# Minibinder mutations at the phosphopantetheine adenylyltransferase interface

The target was bacterial phosphopantetheine adenylyltransferase.

Target sequence: MRTAVFAGTFDPITLGHVDVVRRGLALFDEVVVSIGHNPAKSRTLSLETRVQLVEAACASLGNVRVDTYEGLTVEHARKLGAAAILRGLRDATDLGFEAPIAHANRGMAPAIETVFVLTDPALAFVSSSLMREIVAAGGDASRWLPPASWAALRAALRP

Starting binder: SIPLEGLTPREAFDAVREAYEREHGVPLPDYDPDGPLTKEQMDAIVAFAREKAGADPLYRRMLDHLDFNPEIDTLEELLAPFQ

All structures and binding effects were computed rather than measured.

## Binder loops and helices 2 and 3

In simulations of the complex, the variant with binder loop mutations L7→I and P70→A bound less favorably than the starting binder, which remained the working design. Neither could be placed reliably on the target, so contacts offered no explanation.

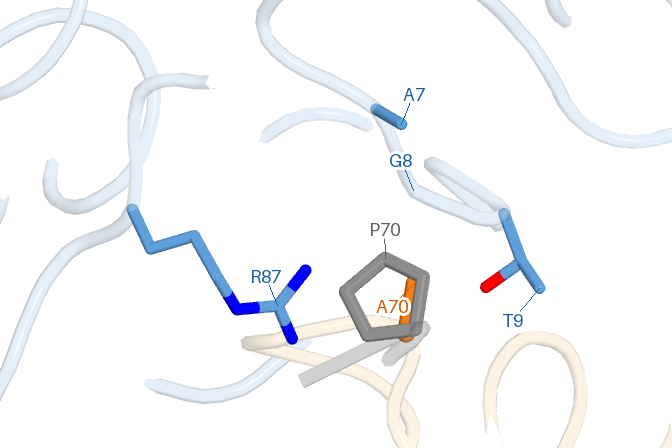
P70→A near target G8, T9 and R87, with the old binder overlaid on the new pose (old side chain gray, new orange, target residues blue). Throughout, dashed lines are the polar contacts of just the one model drawn; some don't hold up in repeat predictions, and the text doesn't count them.

Following D67→S in helix 3, the complex was predicted to be less stable, and the mutation was dropped. Serine removed a negative charge, but the binding mode stayed uncertain.

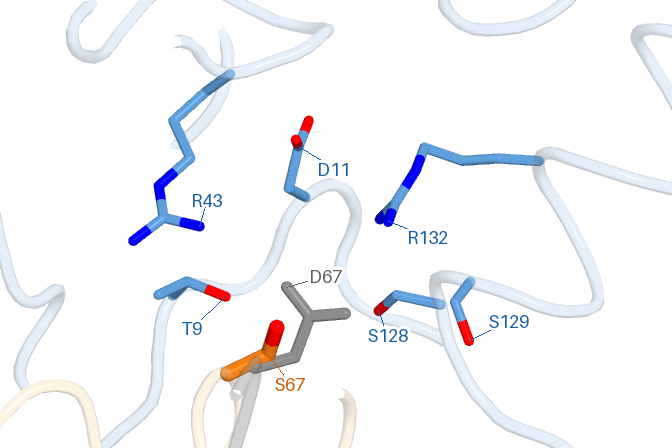
D67→S near target T9, S129 and R132.

D43→S, L58→Y and N69→Q together rendered the binder less potent in the model and were discarded. These changes to helix 2, helix 3 and the following loop again gave no dependable interface to interpret.

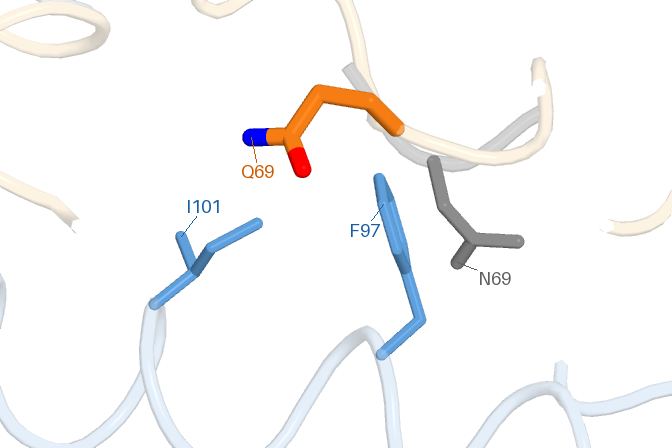
N69→Q near target F97 and I101, with the old binder overlaid on the new pose.

For the loop mutations E71→R and D73→S, the predicted effect on binding was unfavorable, and neither was kept. One negative charge was reversed and another removed, with the binder's placement still unresolved.

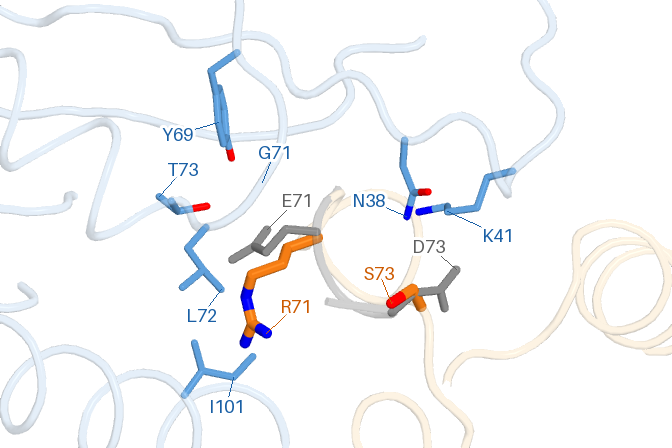
E71→R and D73→S near target K41, L72 and T73.

K39→P, H65→F and E71→D gave what was predicted to be a better binder, which became the working design. A well-defined complex emerged. Binder F65, in helix 3, rested against the hydrophobic target residues F97 and I101. Binder D71 lay against target L72 and T73, hydrogen-bonding to the latter's backbone and side chain, while binder P39 made no consistent contact. A nonpolar ring and a short hydrogen-bond acceptor plausibly suited these surfaces, although no mutation was tested alone.

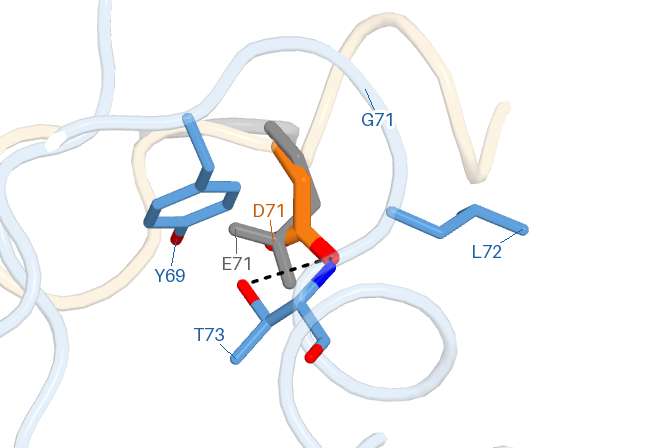
E71→D near target Y69, G71, L72 and T73.

The model suggested that the loop mutations T8→L and I72→K left affinity far lower, and both were rejected. Binder T8 and I72 had only grazed target G96 and I101, respectively, yet the variant lost its defined placement. A charge near hydrophobic target I101 may have been costly, but such light contacts explained little.

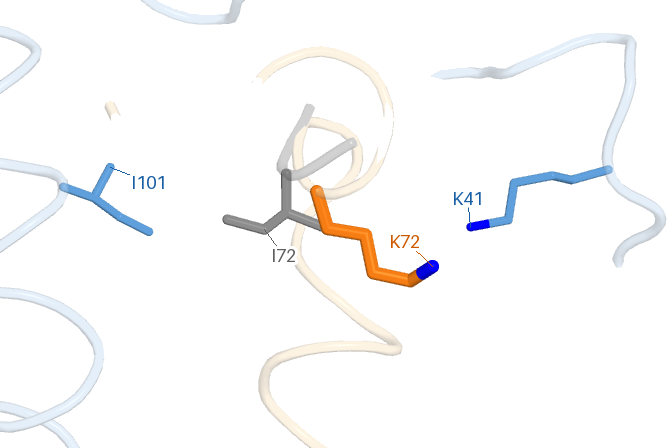
I72→K near target K41 and I101.

In simulations, the L4→E, L66→A and D71→E variant bound far less favorably and was set aside. Binder L4 had leaned on target T93, and binder L66 had brushed target T9; no reliable arrangement remained. Losing the leucines could have weakened packing, and the longer glutamate at position 71 may have misaligned the hydrogen bonds to target T73.

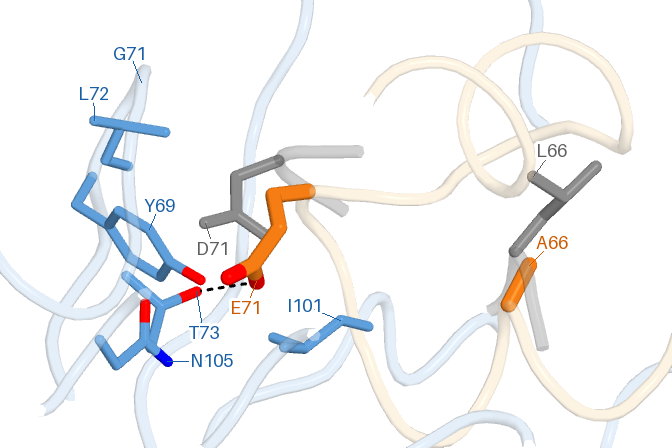
D71→E and L66→A, with target L72, T73 and I101.

## Around target T9, R87, R90 and S129

Following F68→D and D73→E, the modelled complex was more stable, and both mutations were carried forward. Binder residue 68 kept its backbone hydrogen bond to target R87 but stopped packing against target R90. Binder residue 73 traded a salt bridge with target K41 for glancing contact with that lysine and target N38, and binder D67 lost a side-chain hydrogen bond to target T9. These losses did not explain the gain, though an acid may have suited the nearby arginines.

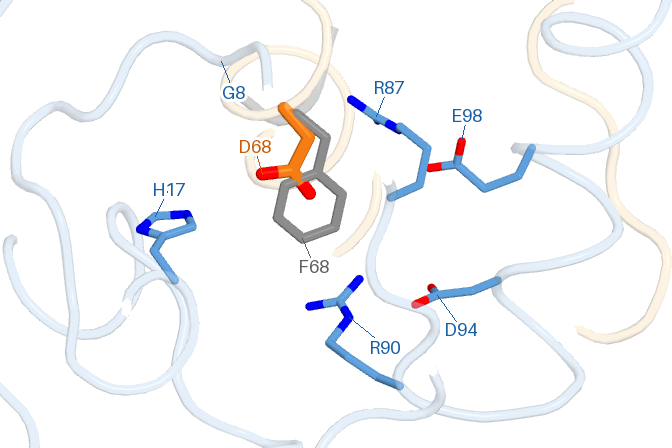
F68→D near target H17, R87 and R90.

T8→L and D67→Q rendered the binder far less potent in the model and were dropped. Binder D67 had formed a salt bridge with target R132 and backbone hydrogen bonds to target T9; the variant had no trustworthy pose. Neutral glutamine could not supply that salt bridge. However, T8→L, at a position only skimming target G96 and P100, had now featured in two large setbacks and may have contributed.

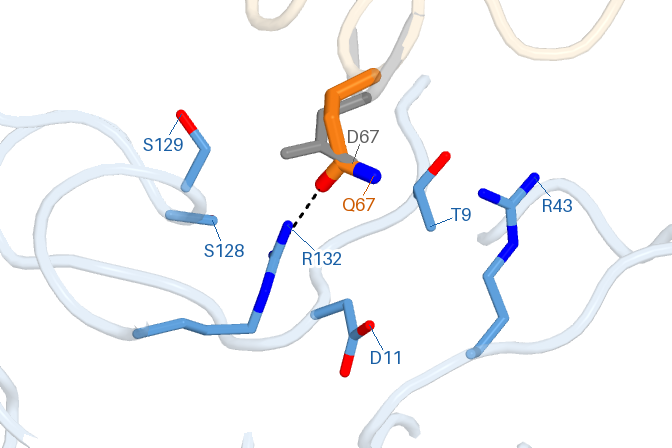
D67→Q near target T9, S129 and R132.

For L63→Y and L78→I, the computed binding verdict was strongly unfavorable, leaving the working design unchanged. Binder L63 had lightly touched target S129, and binder L78, in helix 4, had nestled against target L72 and M108. The variant could not be positioned confidently, perhaps because the bulky tyrosine crowded the interface.

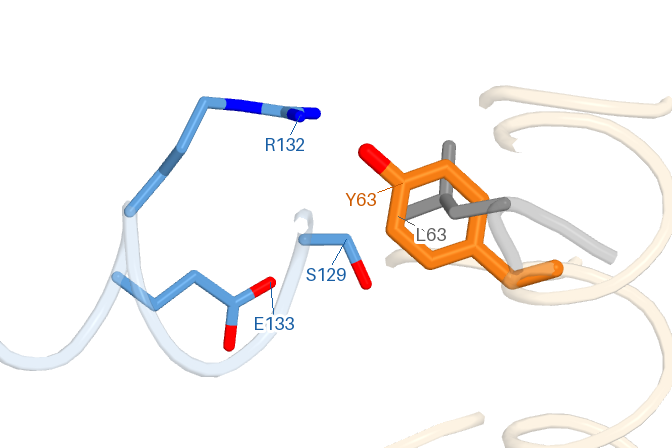
L63→Y near target S129, R132 and E133.

With L7→I, D64→E and L78→I, predicted binding was about on par with the working design, which was retained. Binder residue 7 lost contact with target F97, and binder residue 78 with target L72 and M108. Binder E64 still lay against target R90 and S127, but lacked aspartate's salt bridge to R90 and hydrogen bonds to target S127 and S129. New contacts may have compensated: binder D68 paired with target R90, while binder P39 and M42 met target A40 and K41, respectively. Tolerance of L78→I here pointed toward L63→Y as the preceding variant's likelier problem.

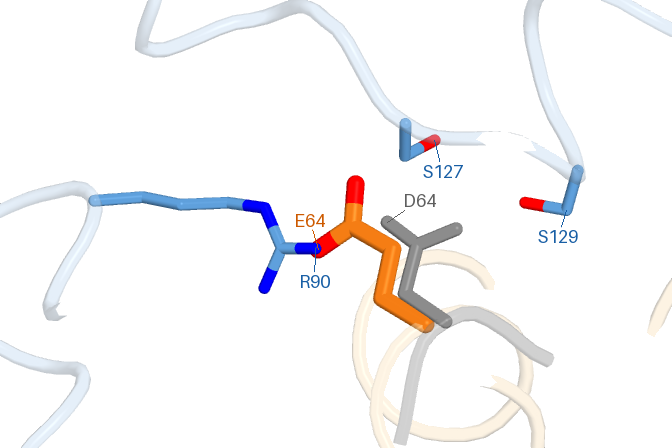
D64→E near target R90, S127 and S129.

The model suggested that D68→S left affinity roughly where it was, and aspartate was kept. The hydrogen bond to target R87 survived, consistent with its use of the binder's backbone, although binder R61 lost its packing against target F97. Negative charge at position 68 therefore appeared dispensable.

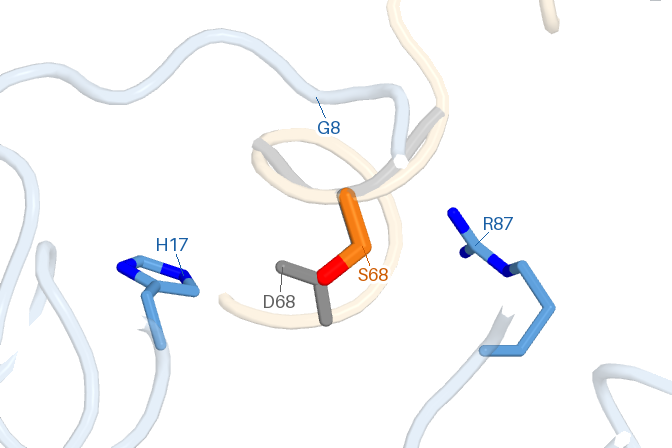
D68→S near target G8, H17 and R87.

## Around the target helix bearing F97

In simulations, the R61→T, D71→L and L75→Y variant bound far less favorably and was rejected. Although close to the like-charged target R90, binder R61 had formed a salt bridge with target D94, hydrogen-bonded to target T93 and lain against target F97. Binder L75 had contacted target I101. No credible pose remained, possibly because threonine lacked arginine's reach and charge, and leucine could not reproduce binder D71's hydrogen bonds to target T73. Individual effects were not separable.

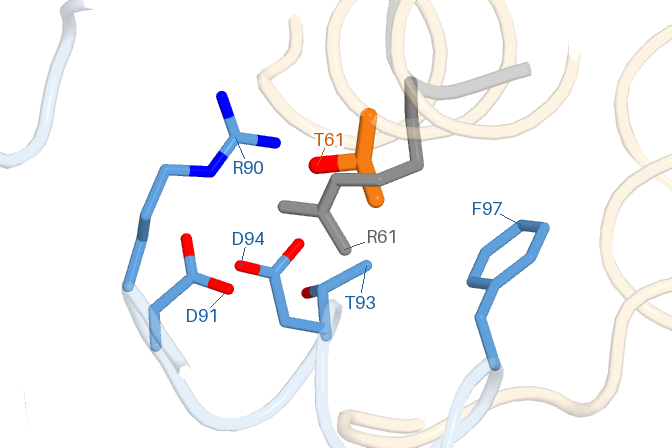
R61→T near target R90, T93, D94 and F97.

Following A12→F in helix 1, the complex was predicted to be more stable, and the mutation joined the working design. Alanine had touched target F97, whereas phenylalanine made no lasting target contact. Elsewhere, binder P39 gained packing against target A40, and binder R61 against target R90, suggesting an indirect benefit through the binder's shape or seating.

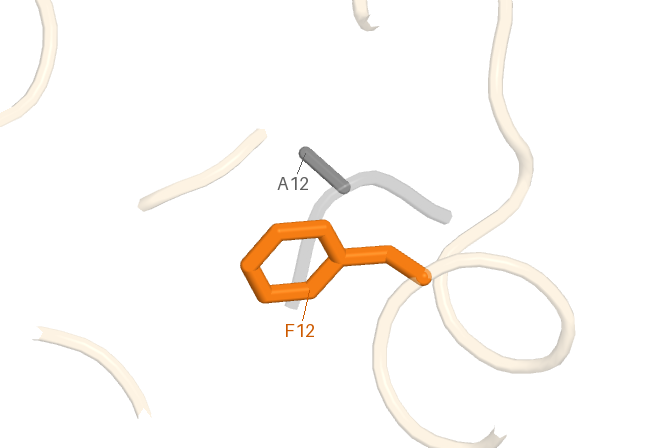
A12→F, with the old binder overlaid on the new pose and no target residue near enough to draw.

L58→G, M62→L and A80→R rendered the binder more potent in the model and were adopted. None of these positions in helices 3 and 4 contacted the target consistently, before or after. Binder R61 lost its packing against target R90, but the contacts did not account for the improvement.

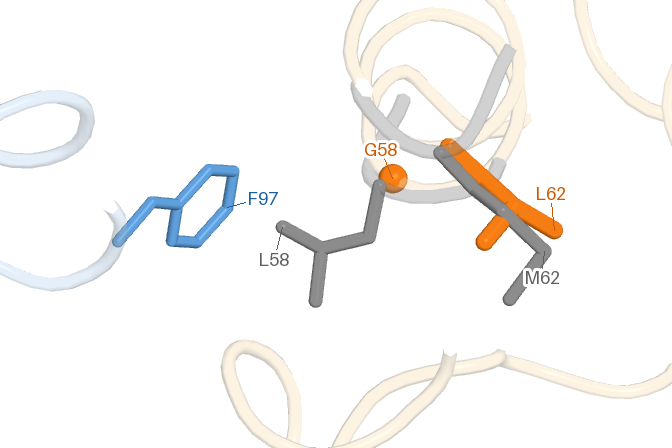
L58→G and M62→L, with target F97.

## The assembled interface

This last variant was the best overall, with a confidently modelled interface and far better predicted binding than the start. It carried A12→F, K39→P, L58→G, M62→L, H65→F, F68→D, E71→D, D73→E and A80→R.

Final binder: SIPLEGLTPREFFDAVREAYEREHGVPLPDYDPDGPLTPEQMDAIVAFAREKAGADPGYRRLLDFLDDNPDIETLEELLRPFQ

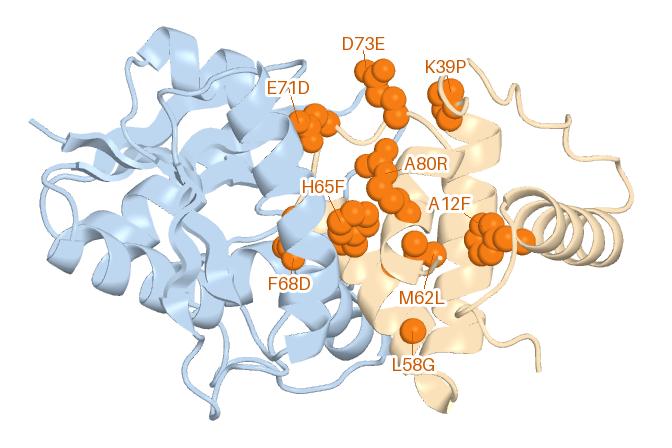
The final complex, with the target pale blue, the binder pale orange and side chains differing from the start as orange spheres.

The predictions favored an interface centered on binder helix 3 and its following loop, with complementary charges. Binder D64 paired with target R90, and binder D67 with target K41 and R132. Binder R61 met target D91 and D94, while binder R50 and R60 met target E133. A short acid at binder position 71 hydrogen-bonded to target T73, and nonpolar binder F65, P81 and F82 covered the target's F97 and I101 patch. Binder position 68 reached target R87 through its backbone and accepted either aspartate or serine. Away from the interface, phenylalanine was preferred to alanine at binder position 12.

The predictions disfavored removing the acid at binder position 67. They also disfavored variants that replaced binder R61 or D71, or introduced L8, Y63 or K72, although those cautions rested on combined mutations.